Engineer: A phenylalanine on a hydrophobic loop marks this site on the target, an Actinomycetota protein of the polyketide cyclase / dehydrase and lipid transport family.

The target sequence is MVSTFSVVTRTGVPAERLFDASLSIDAHVASMARSGERAVGGVTSGAIALDETVTWRARHFGIRFTMTSRITSLDQPNRFVDEQVRGPFRSFHHEHAFAVDGAETVMVDTLTIASPVFGRLAERLVLVPYLRRLITERNRYLVESLSSNPGRGVA

The starting three-helix minibinder is MDPFEEIQRVLLRAIMNPGSISAEEVIDTFERVLSKLKDDEEFAEDYKMIKEEYELYKEYLKEQQ

The predicted pose of the binder on its target:
């Protein structure tokens, strides 16, 4: 049993810049500074590439977790996929898509996840709301950072 | 604490840090929440979903023995 949801973000930031920032380990850490999230294994700085992994350590709701993700598909600057290879989910698949619509970029994050226990109840009550908020906050950070420094990538 | 927050916290602990919560704590929480929602027409759909997962979890625990 799995749950799928999307977060859509519209912005004037060019698609290529959002794509590059989304693969930046440094930008991810900066976007999650409030949780104390750190990259502790795999690619720990700079950009992550196809087939590479990163291991995250963070604390959310007072609970420490560790998750290792791998980039399993990459089509620059249009889309990429990261998937959990070790962590708290039964499965975790995150598609990042970037398209141009007139003067705007449409960034679509589609997450397909499965809870290790309690099936759809845990997904509906805990995992989906939690991940939707995290992705929304990350996307706000990326857009704001790139809008404030249009000639620079997000550090 | 409302019954949804209570069960959300337990579910989060069970998912993110299984060693931090016992099966007994999980069962007790489900039973309390189900008791609070029983016969409440406003939450009939939620009751049904929670009850289903509670029963599945009990089956899971029996298989662990």
């Amino acid at each position: 049993m799995v749950s799928t949801f999307s977060v859509v973000t519209r912005t004037g930031v060019p698609a290529e810049r959002l794509f590059d920032a989304s693969l930046s380990i440094d930008a991810h850490v900066a976007s999650m500074a409030r949780s104390g999230e750190r990259a502790v294994g795999g690619v720990t700085s700079g950009a992550i590439a196809l087939d590479e992994t990163v291991t995250w350590r963070a604390r959310h709701f007072g609970i420490r977790f560790t998750m290792t993700s791998r980039i399993t598909s990459l089509d620059q600057p249009n889309r990429f996929v990261d998937e959990q290879v070790r962590g708290p989910f039964r499965s975790f698949h995150h598609e990042h898509a970037f398209a141009v619509d007139g003067a705007e970029t449409v960034m679509v994050d589609t997450l397909t996840i499965a809870s290790p226990v309690f099936g759809r109840l845990a997904e509906r009550l805990v995992l989906v709301p939690y991940l939707r908020r995290l992705i929304t906050e990350r996307n706000r950070y990326l857009v704001e950072s790139l809008s404030s420094n249009p000639g620079r990538g997000v550090a | 604490m409302d019954p949804f927050e209570e069960i959300q916290r337990v579910l989060l602990r069970a998912i993110m840090n299984p060693g931090s919560i016992s099966a007994e704590e999980v069962i007790d929480t489900f039973e309390r929440v189900l008791s609070k929602l029983k016969d409440d027409e406003e939450f009939a759909e939620d009751y049904k979903m929670i009850k289903e997962e509670y029963e599945l979890y009990k089956e899971y625990l029996k298989e662990q023995q």

That phenylalanine is the target's Phe118. How are mutants judged?

Analyst: Structures and outcomes alike are computed rather than measured, reflecting how a prediction model rates each interface. Each mutant is made from and compared with the incumbent, the best design so far. Substituted residues are the binder's, and the residues they touch are the target's.

Engineer: What do N17Q, F30G and M49I do? Asn17 grazes Ile63, Phe30 lies against Phe118 and Leu121, and Met49 meets Leu121 and Arg124.

Analyst: The mutant ranks lower, with no reliable pose. Glycine may leave a cavity and loosen helix 2, but its effect isn't isolated.

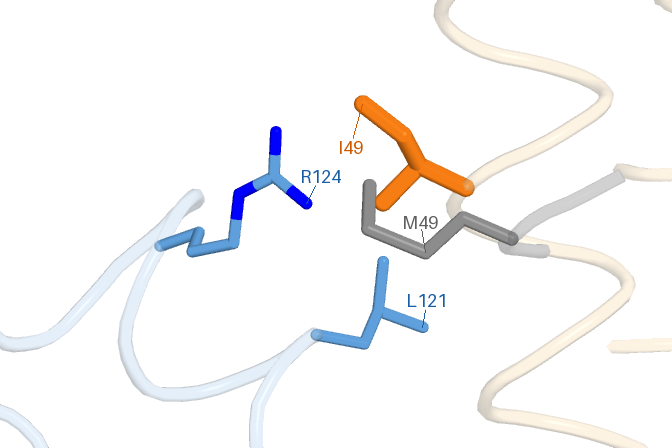
M49I beside target Leu121 and Arg124, with the old side chain gray, the new one orange and target residues blue. Dashes in these pictures mark polar contacts in a single prediction; the text counts only contacts that most of the models share.

Engineer: And L12Q, M16F and M49L? On helix 1, Leu12 touches Phe61 and Val126, while Met16 touches Phe65 and Pro88. Met49 reaches Leu121 and Arg124 from helix 3.

Analyst: Predicted affinity increases, and all three carry forward. Gln12 keeps the same partners, Leu49 trades Arg124 for Arg120, and Phe16 adds Phe61, Ile63 and Leu127. Nearby, the binder's Leu11, Ile15 and Asn17 gain packing while Gln8 loses some. The ring plausibly fills a hydrophobic hollow, though credit belongs to the set.

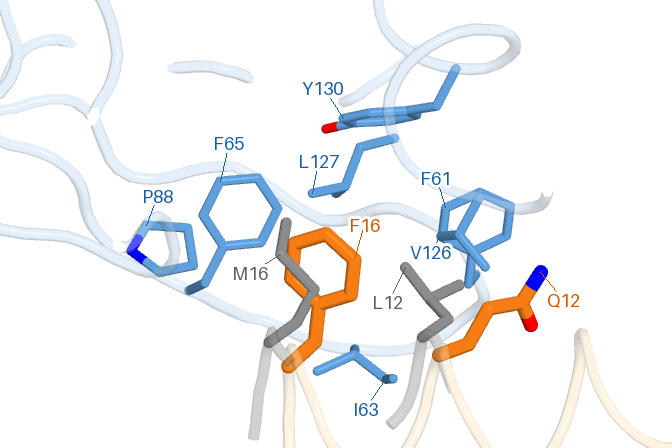
M16F and L12Q among target Phe61, Ile63, Phe65, Pro88, Val126 and Leu127.

Engineer: What about F30Q, where helix 2 meets Phe118 and Leu121?

Analyst: It ranks far worse, and the model can't place it confidently. A polar amide probably cannot replace the ring against these nonpolar side chains.

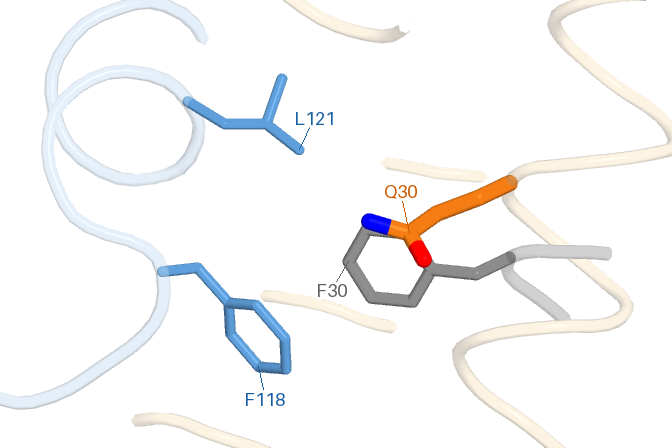
F30Q beside target Phe118 and Leu121.

Engineer: How do I15M and F16M fare? Ile15 contacts Pro116, Val126 and Leu127, and Phe16 occupies the patch around Pro88.

Analyst: The calculation strongly disfavors them, leaving the pose uncertain. Flexible methionines may fit less snugly than the branched and aromatic pair, though either could be responsible.

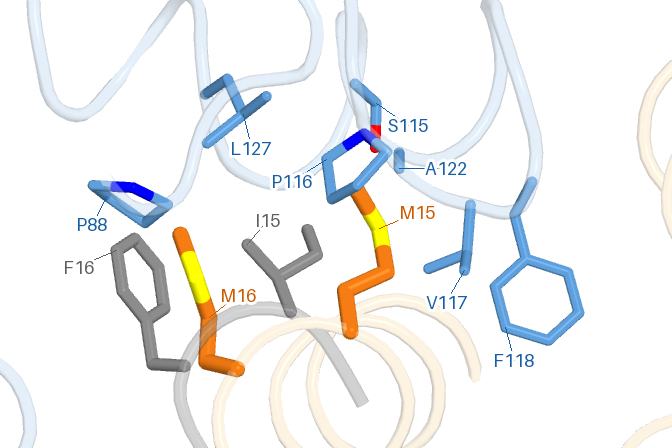
F16M and I15M overlaid on the earlier pose, near target Pro88, Pro116 and Leu127.

Engineer: Asp46 on helix 3 forms a salt bridge with Arg124. What does D46V do?

Analyst: This mutant ranks higher and becomes the incumbent. The bridge is gone, and Val46 only brushes Leu125, so the contacts don't explain the gain.

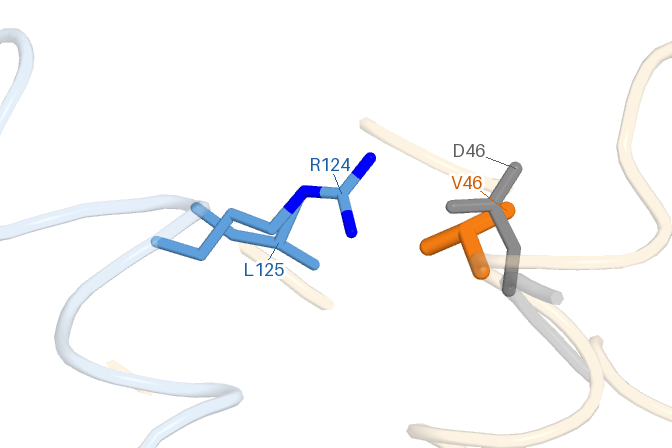
D46V beside target Arg124 and Leu125.

Engineer: Consider L11I, A14L and I50Y. Leu11 nestles among Phe118, Leu121, Ala122, Leu125 and Val126. Ala14 touches Phe118, and Ile50 touches Leu121.

Analyst: Predicted affinity decreases sharply, with no dependable pose. Extra bulk at 14 and 50, or altered branching at 11, may crowd a close fit.

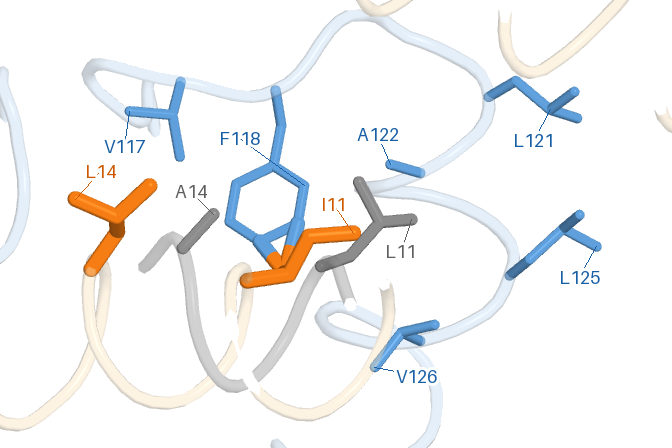
L11I and A14L near target Phe118, Leu121, Leu125 and Val126.

Engineer: And L11Y alone, in that same cluster?

Analyst: It is much less likely to bind, by the model, and its placement is unresolved. Tyrosine is probably too large, and burying its hydroxyl without a partner would be costly.

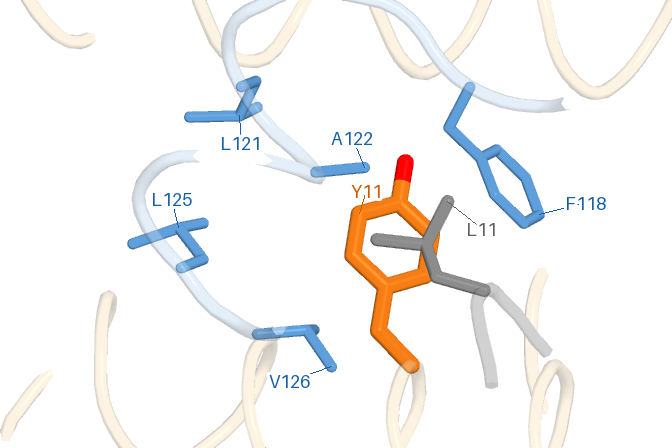
L11Y among target Phe118, Leu121, Ala122, Leu125 and Val126.

Engineer: Phe16 rests on Phe61, Ile63, Phe65, Pro88 and Leu127. What happens with F16Q?

Analyst: The mutant ranks far lower and has no convincing pose. This isolates position 16, suggesting that the patch needs a nonpolar partner.

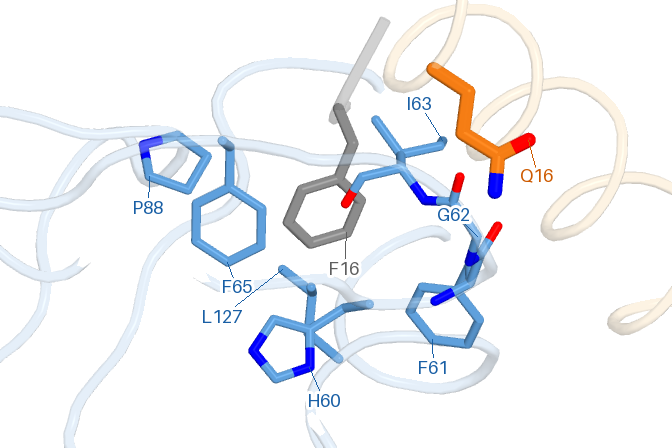
F16Q overlaid on the earlier pose, near target Phe61, Ile63, Phe65 and Pro88.

Engineer: What of E53Y? Glu53 on helix 3 lies along Phe118 and Leu121.

Analyst: It is heavily disfavored by the calculation, with no trustworthy contacts. Glutamate can pack through its methylenes while its charge stays solvated, and a rigid ring may not fit that space.

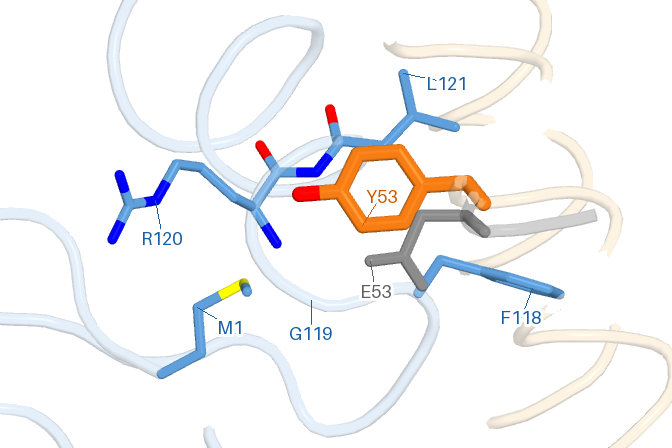
E53Y overlaid on the earlier pose, near target Phe118, Arg120 and Leu121.

Engineer: How about Q8W with I15V? Gln8 hydrogen-bonds to the backbone of Leu125 and touches Val126. Ile15 meets Pro116 and Leu127.

Analyst: The pair ranks much worse, without a settled pose. Tryptophan may forfeit the hydrogen bond, and the shorter valine may leave a gap, but their effects can't be separated.

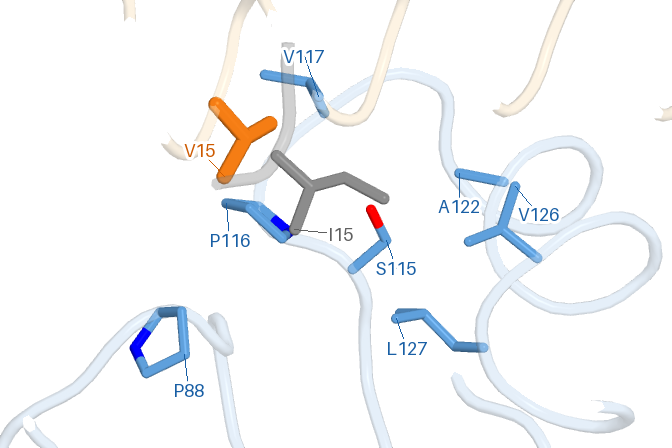
I15V overlaid on the earlier pose, near target Pro116 and Leu127.

Engineer: Take L11F, Q12E and I15R, along helix 1. Leu11 sits in the cluster around Leu121, Gln12 on Phe61 and Val126, and Ile15 on Pro116 and Leu127.

Analyst: Predicted affinity falls steeply, and no clear pose emerges. Charges against a hydrophobic surface could be the cause, as could crowding at 11.

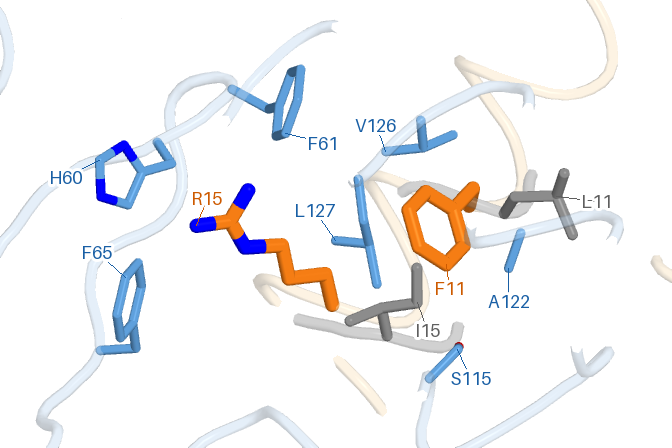
I15R and L11F overlaid on the earlier pose, near target Phe61, Ala122, Val126 and Leu127.

Engineer: What does E53N do where glutamate meets Phe118 and Leu121?

Analyst: It ranks far below the incumbent, with its placement in doubt. Since both a smaller and a bulkier neutral residue lose, glutamate's reach or charge probably matters.

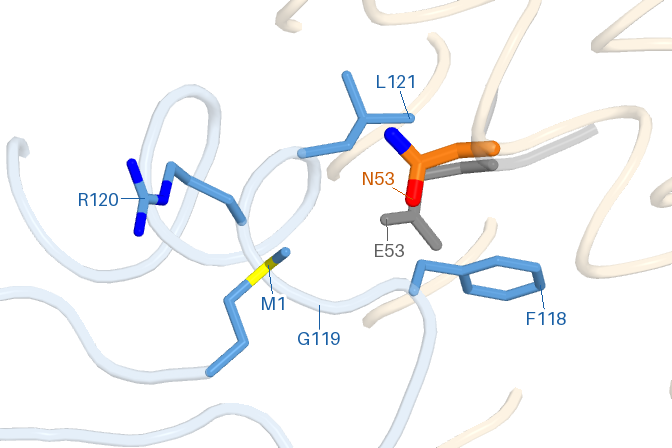
E53N overlaid on the earlier pose, near target Phe118, Arg120 and Leu121.

Engineer: And N17D with D28S? Asn17, in the loop after helix 1, touches Ile63. Asp28 on helix 2 has no lasting target contact.

Analyst: The calculation favors this mutant, so both are kept. Asp17 still touches Ile63 and Ser28 gains no partner, which leaves the improvement unexplained.

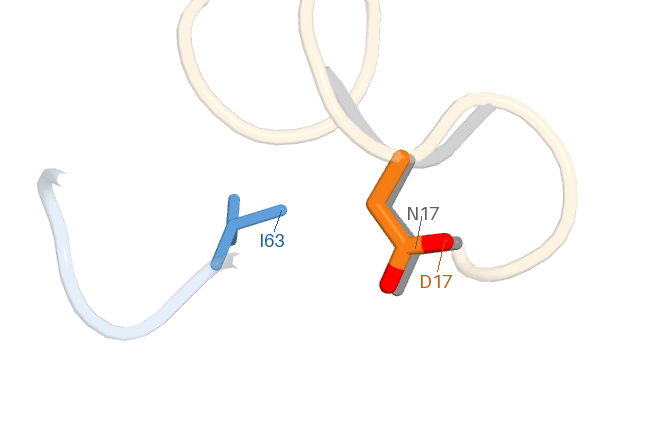
N17D beside target Ile63.

Engineer: Phe43, in the loop before helix 3, makes no consistent contact with the target. What about F43H?

Analyst: It is more likely to bind, by the model, and joins the incumbent. His43 has no steady partner either, so any effect is presumably indirect, perhaps through the binder's own fold.

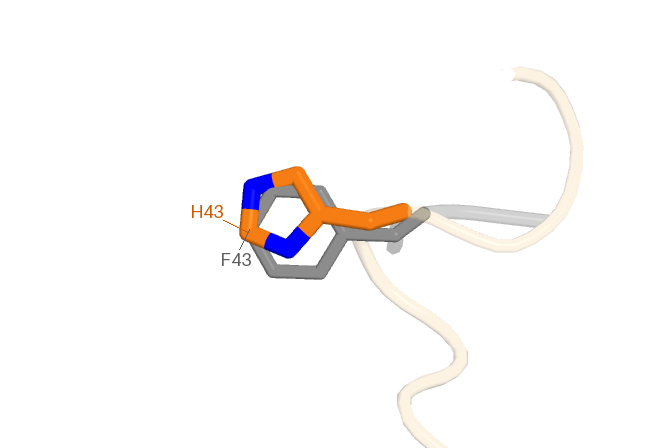
F43H, with no target residue close enough to draw.

Engineer: How do V26T, I27V and K48A fare? Val26 on helix 2 leans on Phe118, while Ile27 and Lys48 lack stable target contacts.

Analyst: The mutant ranks better, and all three stay. Thr26 only skims Phe118, while the binder's Ile15 picks up Ala122. A subtle repacking is possible, but no single substitution can be credited.

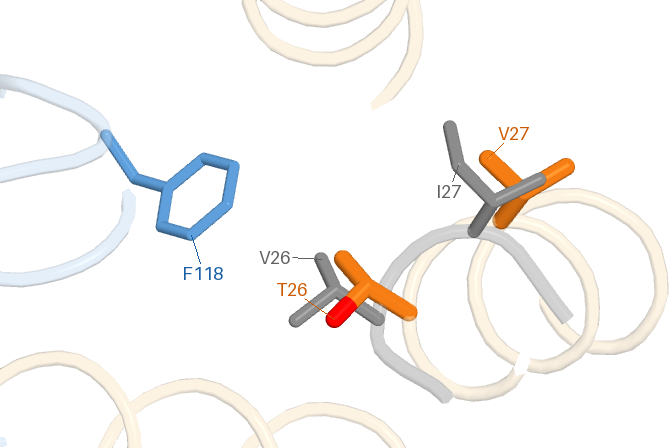
V26T and I27V with target Phe118.

Engineer: Consider Q8L, Q12R and E45Y. Gln8 bonds to the Leu125 backbone, Gln12 touches Phe61 and Val126, and Glu45 now forms a salt bridge with Arg124.

Analyst: Predicted affinity decreases greatly, and the pose is unreliable. Leucine's side chain cannot hydrogen-bond and tyrosine lacks the bridging charge. Either loss, or the arginine, might account for it.

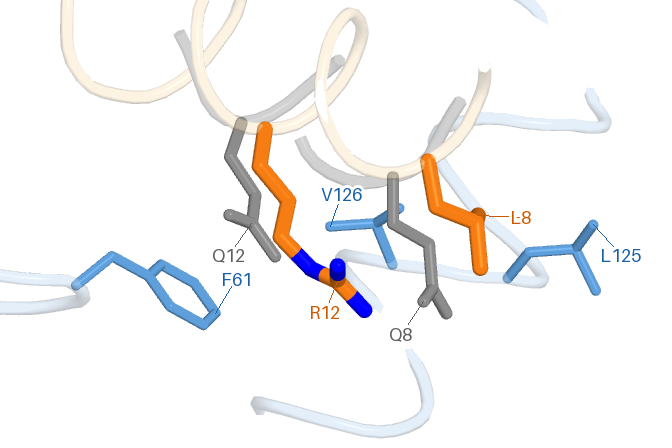
Q12R and Q8L near target Phe61, Leu125 and Val126.

Engineer: What about F16K, where the ring now contacts Phe61, Ile63, Pro88 and Leu127?

Analyst: It ranks much lower, with no credible pose. As with glutamine, a polar tip seems ill suited to this patch.

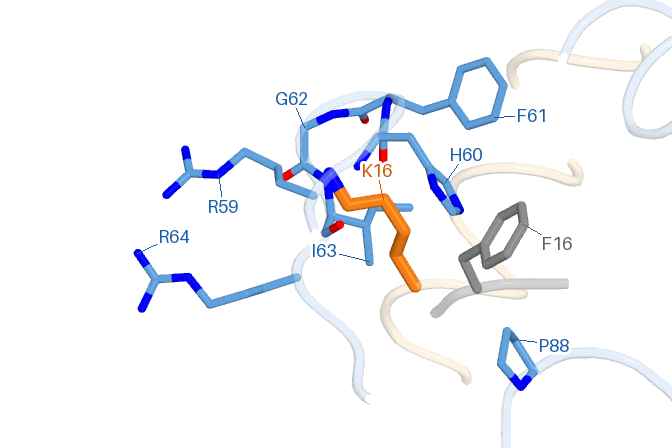
F16K overlaid on the earlier pose, near target Phe61, Ile63 and Pro88.

Engineer: And Y54F? Tyr54 on helix 3 has no persistent target contact.

Analyst: The ranking is essentially unchanged, so the incumbent keeps tyrosine. Phe54 gains no contact, and the hydroxyl appears to matter little.

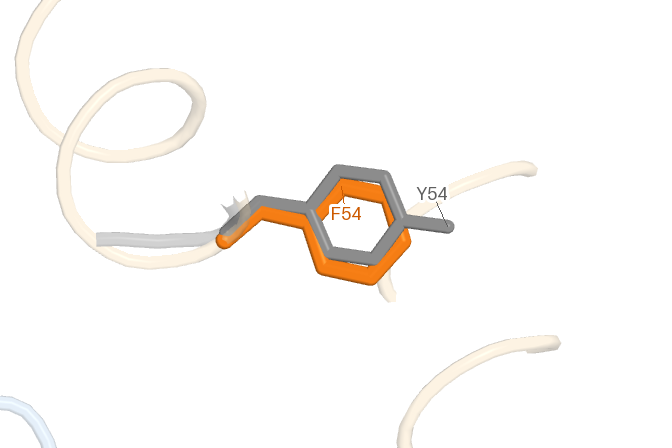
Y54F, with no target residue close enough to draw.

Engineer: Which design is best overall?

Analyst: The one carrying L12Q, M16F, N17D, V26T, I27V, D28S, F43H, D46V, K48A and M49L. It ranks far better than the start, and its interface is predicted with confidence.

Its sequence is MDPFEEIQRVLQRAIFDPGSISAEETVSTFERVLSKLKDDEEHAEVYALIKEEYELYKEYLKEQQ

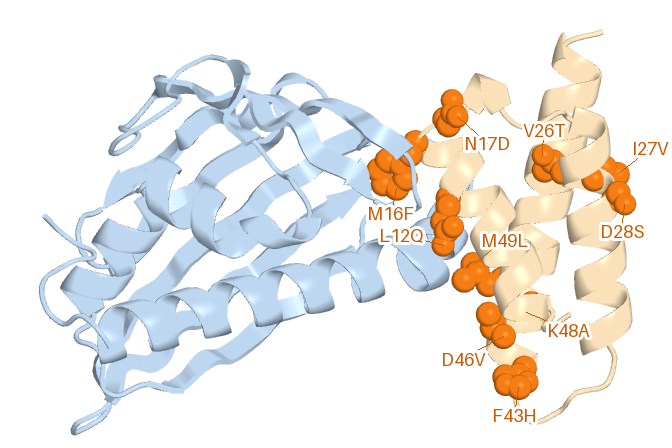
The final complex, with the target pale blue, the binder pale orange and side chains that differ from the start as orange spheres.

Engineer: What does this target want from a binder?

Analyst: The predictions favor a closely fitted hydrophobic face on helix 1. The binder's Leu11 sits between the target's Phe118 and the adjoining helix, Ala14 stays small beside Phe118, Ile15 meets Pro116 and Leu127, and aromatic Phe16 covers the patch around Phe61 and Pro88. From the other helices, the binder's Phe30, Leu49, Ile50, Glu53 and Tyr57 surround the target's Phe118 and Leu121. At the rim, binder Gln8 bonds to the Leu125 backbone and Glu45 pairs with Arg124.

Single substitutions most directly support leucine at 11, phenylalanine at 16 and 30, and glutamate at 53, along with the peripheral His43 and Val46. The predictions disfavor polar side chains at 16 or 30, a bulky ring at 11, and tyrosine or asparagine at 53. They also favor keeping the binder's Gln8 and Ile15, though that evidence comes only from combined substitutions.